Side-chain swaps in a minibinder for methyltransferase-like protein 5

The target is methyltransferase-like protein 5: MLKFQHKKVKKLEQILSTLDIFEKPNIALEQYPTPPHIAAHMLHIMAENTGEVEERMVADLGCGCGTLSIAAAICGASMCVGFEIDANALEIAQRNKEDMELENIDFIQCDVQDLSESRWQKAFDTVILNPPFGTKSNKGIDMMFLKTALSLARHTVYSLHKSSTIEHIGKKAKQWNVKMEPLYEMVFNVNKSRKQHKSESRDFQVHLLRFTFPNVIKKS

The starting binder is: MSEIEKLIEELREKGVSVEVKDDRIKVELDSKGISFILFLNEDFSSKVAASILRIILSYLSEEE

This is the structural model for those sequences.
């Protein structure tokens, strides 16, 4: 049997190379789960840098139906724990885990804000998330998710955010004494994939951010 | 020649618009309606940039 990780990474790469990565900008406008092609892209990139996923304890905050959690497990996480408040989404996530025959995933129903100051503090090497982007009625939920992720992670957080919020996040990272490193921005033209529509395009822009902690051990 | 420079050259040979500016690379896939802006300011982000460029090249090769 081929190593399971190699087979699933290739399958994720195939998903990434489909037209859906370029033809579904409206999915990326929702503040809900990560579009499958973006998730596959993100985890494949992280897998090539094995120090942060392979053989690591990984958390997925707001895991939804488990796309990022499953990708992390395929990429060789020692264990991935997906946290999600929606029991229906977790039922699908559990089915997906079972269908893929993955044993290095666990799903826990909870409100992400309850994880702050919990026993899960610093329990994970790496935390990954695509937080809700936040409407006016849900202002600040993306920052609550990010702050919670930073409390759970010992080493690294990977988070997706609308590009319009990056300056604000940068200010928060300084306040929180964490290093923020933008890895890439993905820009989608909303109305047309062809050049004849270029003058009227309305771009949707998402950054992948990496957060690390300053290596300051001398506390006293 | 760095791996990133080789990848950029290959993308340009395939007709892809690649703009390099300071510590950024912009790759435009006009026929797909998407662009990537890759950041080269640190070693890790440079590895990510190379990974993305390889993925784009792989995608374009499969469409041939």
């Amino acid at each position: 049997m081929l190593k399971f990780q190699h087979k699933k990474v290739k399958k994720l790469e195939q998903i990434l190379s489909t037209l859906d990565i370029f033809e579904k900008p409206n999915i990326a406008l929702e503040q809900y789960p990560t579009p499958p092609h973006i998730a596959a892209h993100m985890l494949h990139i992280m897998a090539e840098n094995t120090g942060e996923v392979e053989e690591r304890m990984v958390a997925d905050l707001g895991c939804g139906c488990g796309t990022l959690s499953i990708a992390a497990a395929i990429c060789g996480a020692s264990m991935c724990v997906g946290f999600e408040i929606d029991a229906n989404a977790l039922e699908i996530a559990q089915r997906n885990k079972e269908d893929m025959e993955l044993e290095n995933i666990d799903f826990i129903q909870c409100d992400v804000q309850d994880l702050s100051e919990s026993r899960w503090q610093k329990a994970f090497d790496t935390v990954i998330l695509n937080p809700p982007f936040g409407t006016k009625s849900n202002k600040g939920i993306d920052m609550m998710f990010l702050k919670t992720a930073l409390s759970l992670a010992r080493h690294t957080v990977y988070s997706l955010h609308k590009s319009s919020t990056i300056e604000h996040i940068g200010k928060k990272a300084k306040q929180w004494n964490v290093k923020m490193e933008p890895l890439y921005e993905m820009v989608f033209n909303v109305n047309k994939s062809r050049k004849q529509h270029k003058s009227e395009s309305r771009d949707f822009q998402v950054h992948l951010l990496r957060f690390t902690f300053p290596n300051v051990i001398k506390k006293s | 020649m760095s791996e990133i420079e080789k990848l950029i050259e290959e993308l340009r040979e395939k007709g892809v618009s690649v703009e390099v500016k300071d510590d950024r690379i912009k790759v435009e896939l006009d026929s797909k309606g998407i662009s990537f802006i890759l950041f080269l300011n640190e070693d890790f982000s440079s590895k990510v940039a190379a990974s993305i460029l390889r993925i784009i090249l792989s995608y374009l090769s499969e469409e041939e």

All structures and outcomes described here are computed predictions, plausible but untested by experiment.

1. In the starting binder, the first baseline, Ile37 pairs its backbone with target Glu185 and rests against that residue, while Glu62 has no lasting contact. What does p.Ile37Leu/p.Glu62Gln do?

Result: The modelled interface deteriorates, and the baseline stays. Leu37 keeps the backbone hydrogen bond but loses the packing, and binder Ile55 leaves target His41. Gln62 hydrogen-bonds to target His6, apparently without making up for these losses.

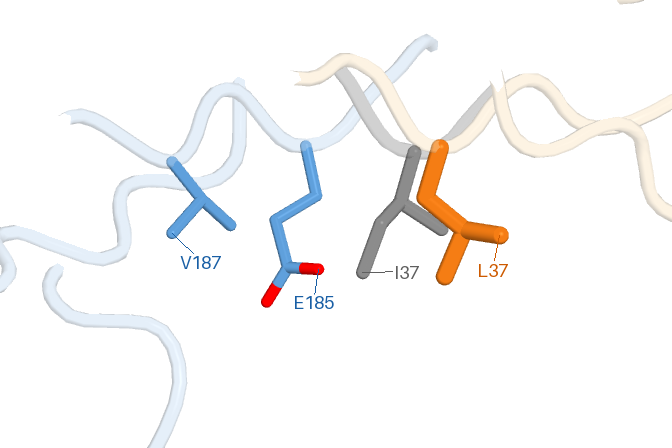
The p.Ile37Leu swap, with the old side chain gray, the new one orange, and target Glu185 and Val187 blue. These views use one predicted model apiece and draw its polar contacts as dashes; only those that persist from model to model count as bonds in the text.

2. In a binder loop, Asp30 only grazes target Ser193, and its neighbour Ser31 has no regular partner. How does p.Asp30Ser/p.Ser31Leu fare?

Result: The pair is predicted to be harmful and is dropped. Neither new residue engages the target, so the contacts do not explain the loss.

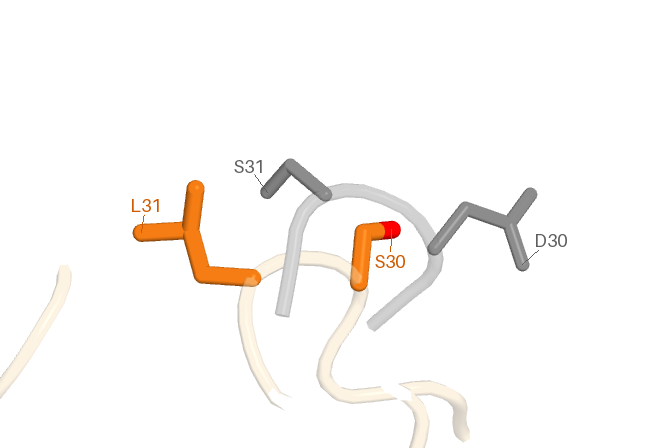
The p.Asp30Ser/p.Ser31Leu site, with the old binder overlaid on the new pose and no target residue near enough to draw.

3. On the binder's second helix, Phe44 lies against target Asn49, Tyr158, Leu183 and Arg210, and Val48 against target Ile45 and Leu183. What follows from enlarging both with p.Phe44Trp/p.Val48Ile?

Result: A predicted loss, so neither is kept. Trp44 meets target Thr50, Glu181 and Arg210 but not Leu183, while Ile48 adds target Asn49. Binder Glu42 stops packing against target Glu181. The added bulk may fit poorly, though either swap could be responsible.

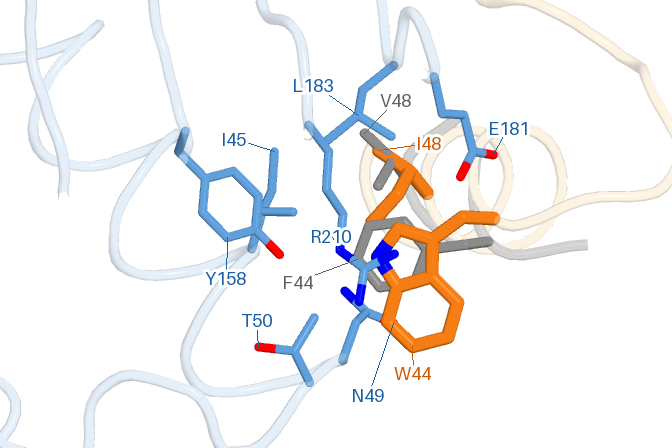
The p.Phe44Trp/p.Val48Ile swaps among target Ile45, Asn49, Thr50, Glu181, Leu183 and Arg210.

4. Binder loop residue Glu42 forms a salt bridge with target Lys179 but sits near the like-charged target Glu181. Binder Lys47 brushes target Asn49. What is the effect of p.Glu42Gln/p.Lys47Arg?

Result: The swaps are predicted to be harmless but bring no gain, and the baseline stands. Gln42 still touches target Glu181, and Arg47 hydrogen-bonds to the backbone of target Asn49. Neutralizing position 42 removes both an attraction and a repulsion, which may roughly cancel.

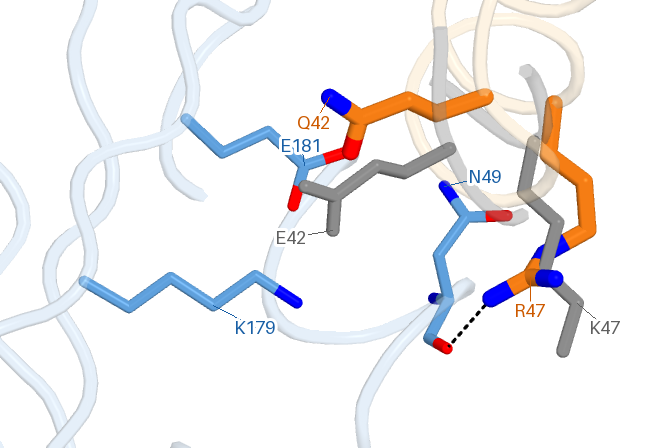
The p.Glu42Gln/p.Lys47Arg swaps with target Asn49, Lys179 and Glu181.

5. Phe39, on the binder's third strand, nestles among target Pro182, Leu183, Tyr184 and His207. What happens when p.Phe39Tyr adds a hydroxyl?

Result: This swap is predicted to destabilize the complex, so Phe39 stays. Tyr39 hydrogen-bonds to target His207 but loses Leu183, and binder Ile34 shifts from target Phe188 to His37. Accommodating the polar group probably disturbs how the strand sits.

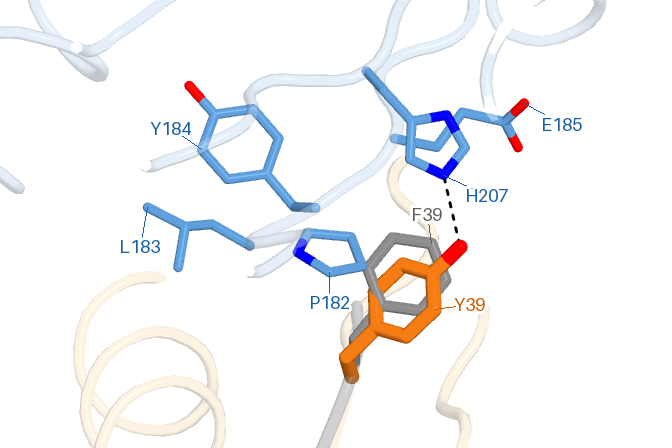
The p.Phe39Tyr swap beside target Pro182, Leu183, Tyr184 and His207.

6. Binder strand residue Phe36 contacts target His41, Tyr184 and Met186, while Tyr59 on the binder's second helix has no steady partner. How does p.Phe36Tyr/p.Tyr59His compare?

Result: The modelled interface improves, and this becomes the baseline. Tyr36 retains the ring's contacts and adds a hydrogen bond to target His41, while His59 reaches target Lys10. Binder Val48 also gains target Tyr184. A hydroxyl plausibly suits the neighbouring histidine, but the credit cannot be divided between the swaps.

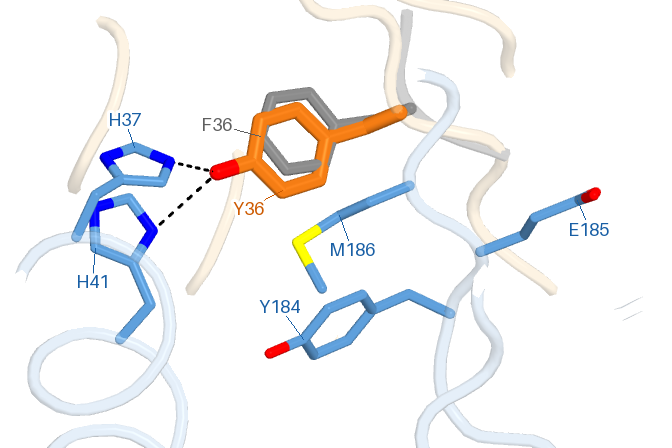
The p.Phe36Tyr swap with target His37, His41, Tyr184 and Met186.

7. Binder Ser35 pairs its backbone with target Val187, and binder Ile52 leans from the second helix onto target Ile45 and Tyr184. What comes of p.Ser35Ile/p.Ile52Leu?

Result: The prediction is essentially unchanged, and the baseline is retained. Ile35 adds packing against target Val187, and Leu52 adds target His41 to the old partners. Position 52 seems to tolerate a similar hydrophobic side chain, and extra contacts need not bring a gain.

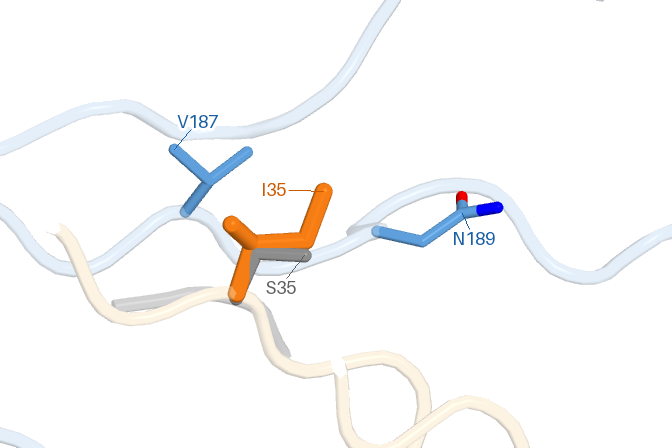
The p.Ser35Ile swap near target Val187 and Asn189.

8. Binder Phe44 now touches target Asn49, Glu181, Leu183 and Arg210, and binder Ile52 still covers target Ile45 and Tyr184. What does p.Phe44Glu/p.Ile52Asp do?

Result: A large predicted loss, and the pair is discarded. The binder cannot be placed reliably, so no new contacts can be read. Burying carboxylates against hydrophobic residues is probably costly, and target Glu181 may repel Glu44.

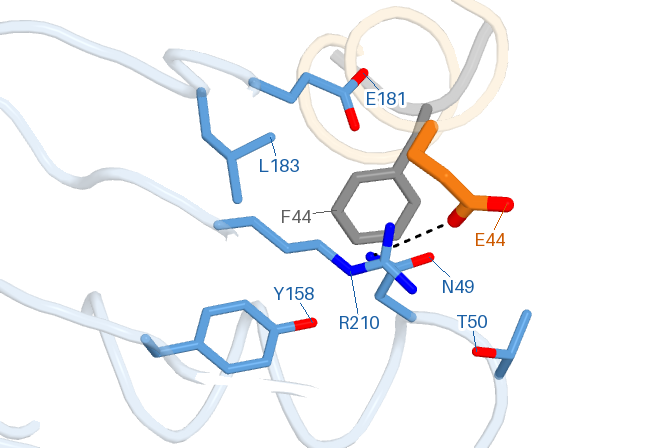
The p.Phe44Glu swap with target Asn49, Glu181, Leu183 and Arg210.

9. Binder Ser58, further along the helix, makes no lasting contact, whereas binder Ile52 meets target Ile45 and Tyr184. How does the complex respond to p.Ile52Ala/p.Ser58Gly?

Result: The modelled interface deteriorates, leaving the baseline in place. Ala52 no longer reaches the target, and Gly58 only skims target His6. Binder Ser51 and Arg54 lose their hydrogen bond and salt bridge to target Glu48. Lost hydrophobic packing is a likely cause, although glycine may also loosen the helix.

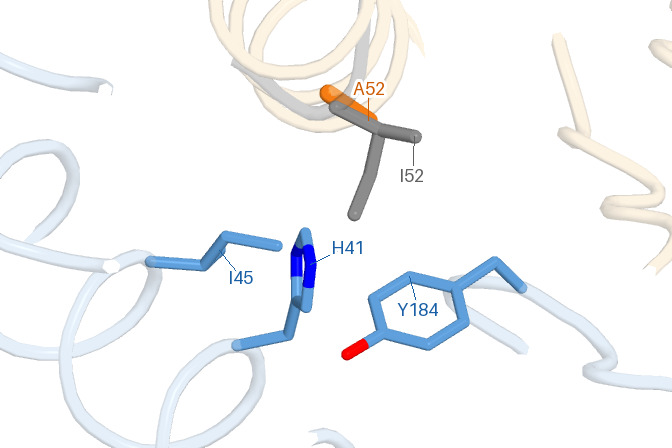
The p.Ile52Ala swap with target His41, Ile45 and Tyr184.

10. Binder Ser35 holds target Val187 through backbone hydrogen bonding alone. What is the outcome of p.Ser35Thr?

Result: The swap is predicted to stabilize the complex and joins the baseline. Thr35 makes the same backbone bond, and binder Glu62 stops packing against target Lys10, so the contacts offer no explanation. Threonine's preference for strands may help. Isoleucine shares that preference and brought no gain in step 7, though it came with another swap.

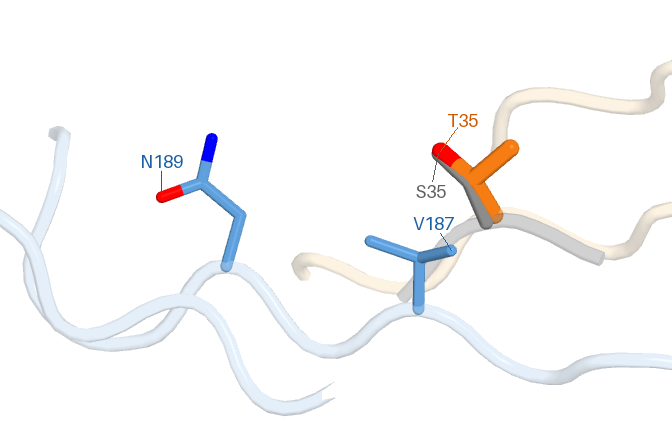
The p.Ser35Thr swap near target Val187 and Asn189.

11. The ring of binder Phe39 still sits among target Pro182, Leu183, Tyr184 and His207. What follows from p.Phe39Gly?

Result: It is predicted to be very harmful and is not kept. Gly39 has no stable contact, binder Glu42 loses its salt bridge to target Lys179, and binder Ser45 loses its hydrogen bond to target Glu181. The ring appears to anchor this whole region, and glycine may also weaken the strand.

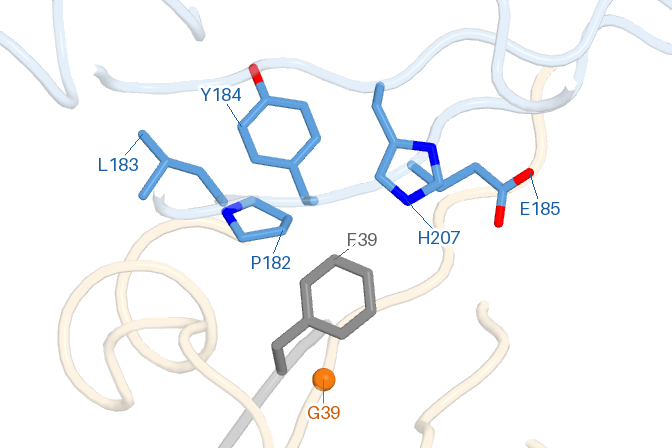
The p.Phe39Gly swap beside target Pro182, Leu183, Tyr184 and His207.

12. Binder Phe44 currently rests against target Thr50, Glu181, Leu183 and Arg210, and the backbone of binder Ser45 hydrogen-bonds to that same Glu181. How does p.Phe44Leu/p.Ser45Thr fare?

Result: A predicted gain, and both swaps enter the baseline. Leu44 keeps target Glu181, Leu183 and Arg210, while Thr45 trades the hydrogen bond for packing against target Glu181 and Leu183. Binder Val48 picks up target Asn49. The smaller leucine and the added methyl may fit this surface better, but neither is tested alone.

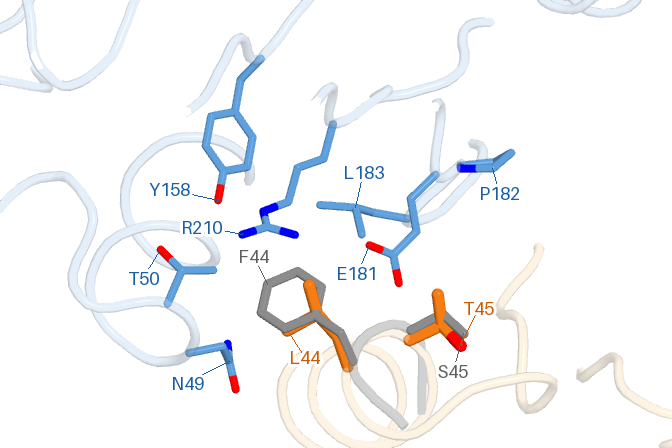
The p.Phe44Leu/p.Ser45Thr swaps among target Asn49, Thr50, Glu181, Leu183 and Arg210.

13. Binder Tyr36 now hydrogen-bonds to target His37 and His41 and lies against Met186, while binder Asp30 has no consistent partner. What is the effect of p.Asp30Asn/p.Tyr36Asn?

Result: The modelled interface deteriorates sharply, and the baseline holds. Asn36 hydrogen-bonds to target Tyr184 and gives up the old partners, while Asn30 merely grazes target Lys192. The likelier cause is position 36, where asparagine seems too short to reach the histidines and cover the methionine.

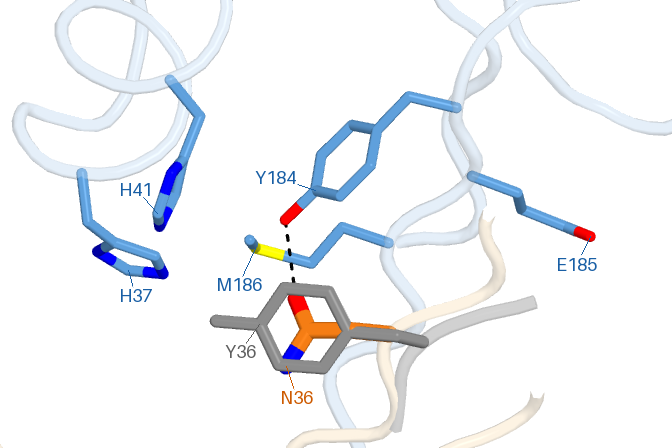
The p.Tyr36Asn swap with target His37, His41, Tyr184 and Met186.

14. Binder strand residue Leu38 makes glancing contact with target Tyr184, and binder Glu42 pairs with target Lys179 close to Glu181. What does p.Leu38Trp/p.Glu42Arg do?

Result: The pair is predicted to destabilize the complex severely and is rejected. No trustworthy bound arrangement emerges. Tryptophan may crowd the strand, or arginine may be repelled by target Lys179, but there are no contacts to check either idea against.

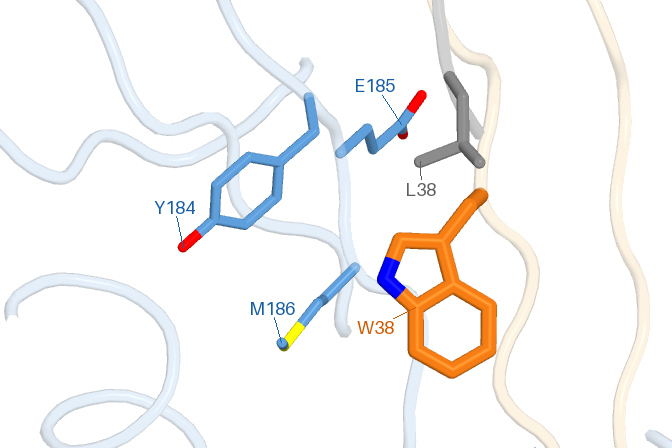
The p.Leu38Trp swap, overlaid on the earlier design's pose, with target Tyr184, Glu185 and Met186.

15. Binder Thr45 touches target Glu181 and Leu183, and binder Ile52 touches target Ile45 and Tyr184. What comes of p.Thr45Tyr/p.Ile52His?

Result: A predicted loss, so the baseline is unchanged. Both residues keep the old partners, with Tyr45 adding target Pro182 and His52 adding target His41. However, binder Glu42 loses target Lys179 and binder Leu44 loses target Arg210. The bulky tyrosine may displace its neighbours, and histidine may be too polar for its site.

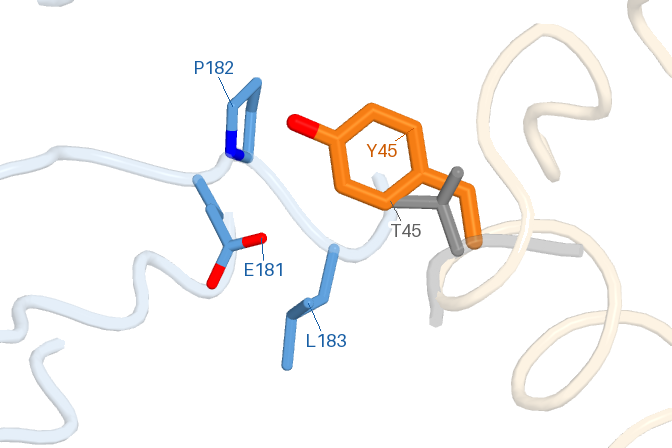
The p.Thr45Tyr swap near target Glu181, Pro182 and Leu183.

The best design comes from step 12 and carries p.Ser35Thr/p.Phe36Tyr/p.Phe44Leu/p.Ser45Thr/p.Tyr59His, a large predicted gain over the start with a confidently modelled interface. Its sequence is: MSEIEKLIEELREKGVSVEVKDDRIKVELDSKGITYILFLNEDLTSKVAASILRIILSHLSEEE

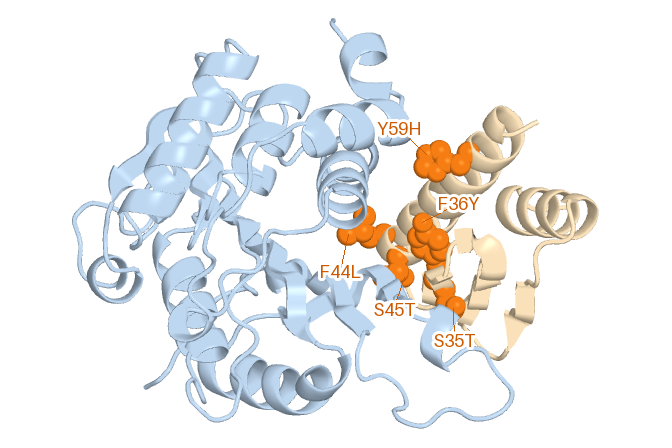
The whole final complex, with the target pale blue, the binder pale orange and the side chains that differ from the start as orange spheres.

The predictions favor a binder strand whose positions 33, 35 and 37 pair backbones with target Asn189, Val187 and Glu185, with threonine preferred to serine at 35. Aromatic side chains appear to anchor this strand: phenylalanine at 39 against target Pro182, Leu183, Tyr184 and His207, and tyrosine at 36 reaching target His37, His41 and Met186.

On the binder helix, they favor moderately sized side chains: Leu44 and Thr45 over target Leu183, and hydrophobic Val48 and Ile52 over target Ile45 and Tyr184. Polar contacts border this core, from binder Ser51 and Arg54 to target Glu48, and from binder Glu62 to target Lys10, which binder His59 also touches.

The predictions argue most directly against removing or hydroxylating the ring at binder position 39. From paired swaps, they also caution against a short residue at 36, large rings at 38, 44 or 45, arginine at 42, an acid at 44, and a tiny or polar side chain at 52.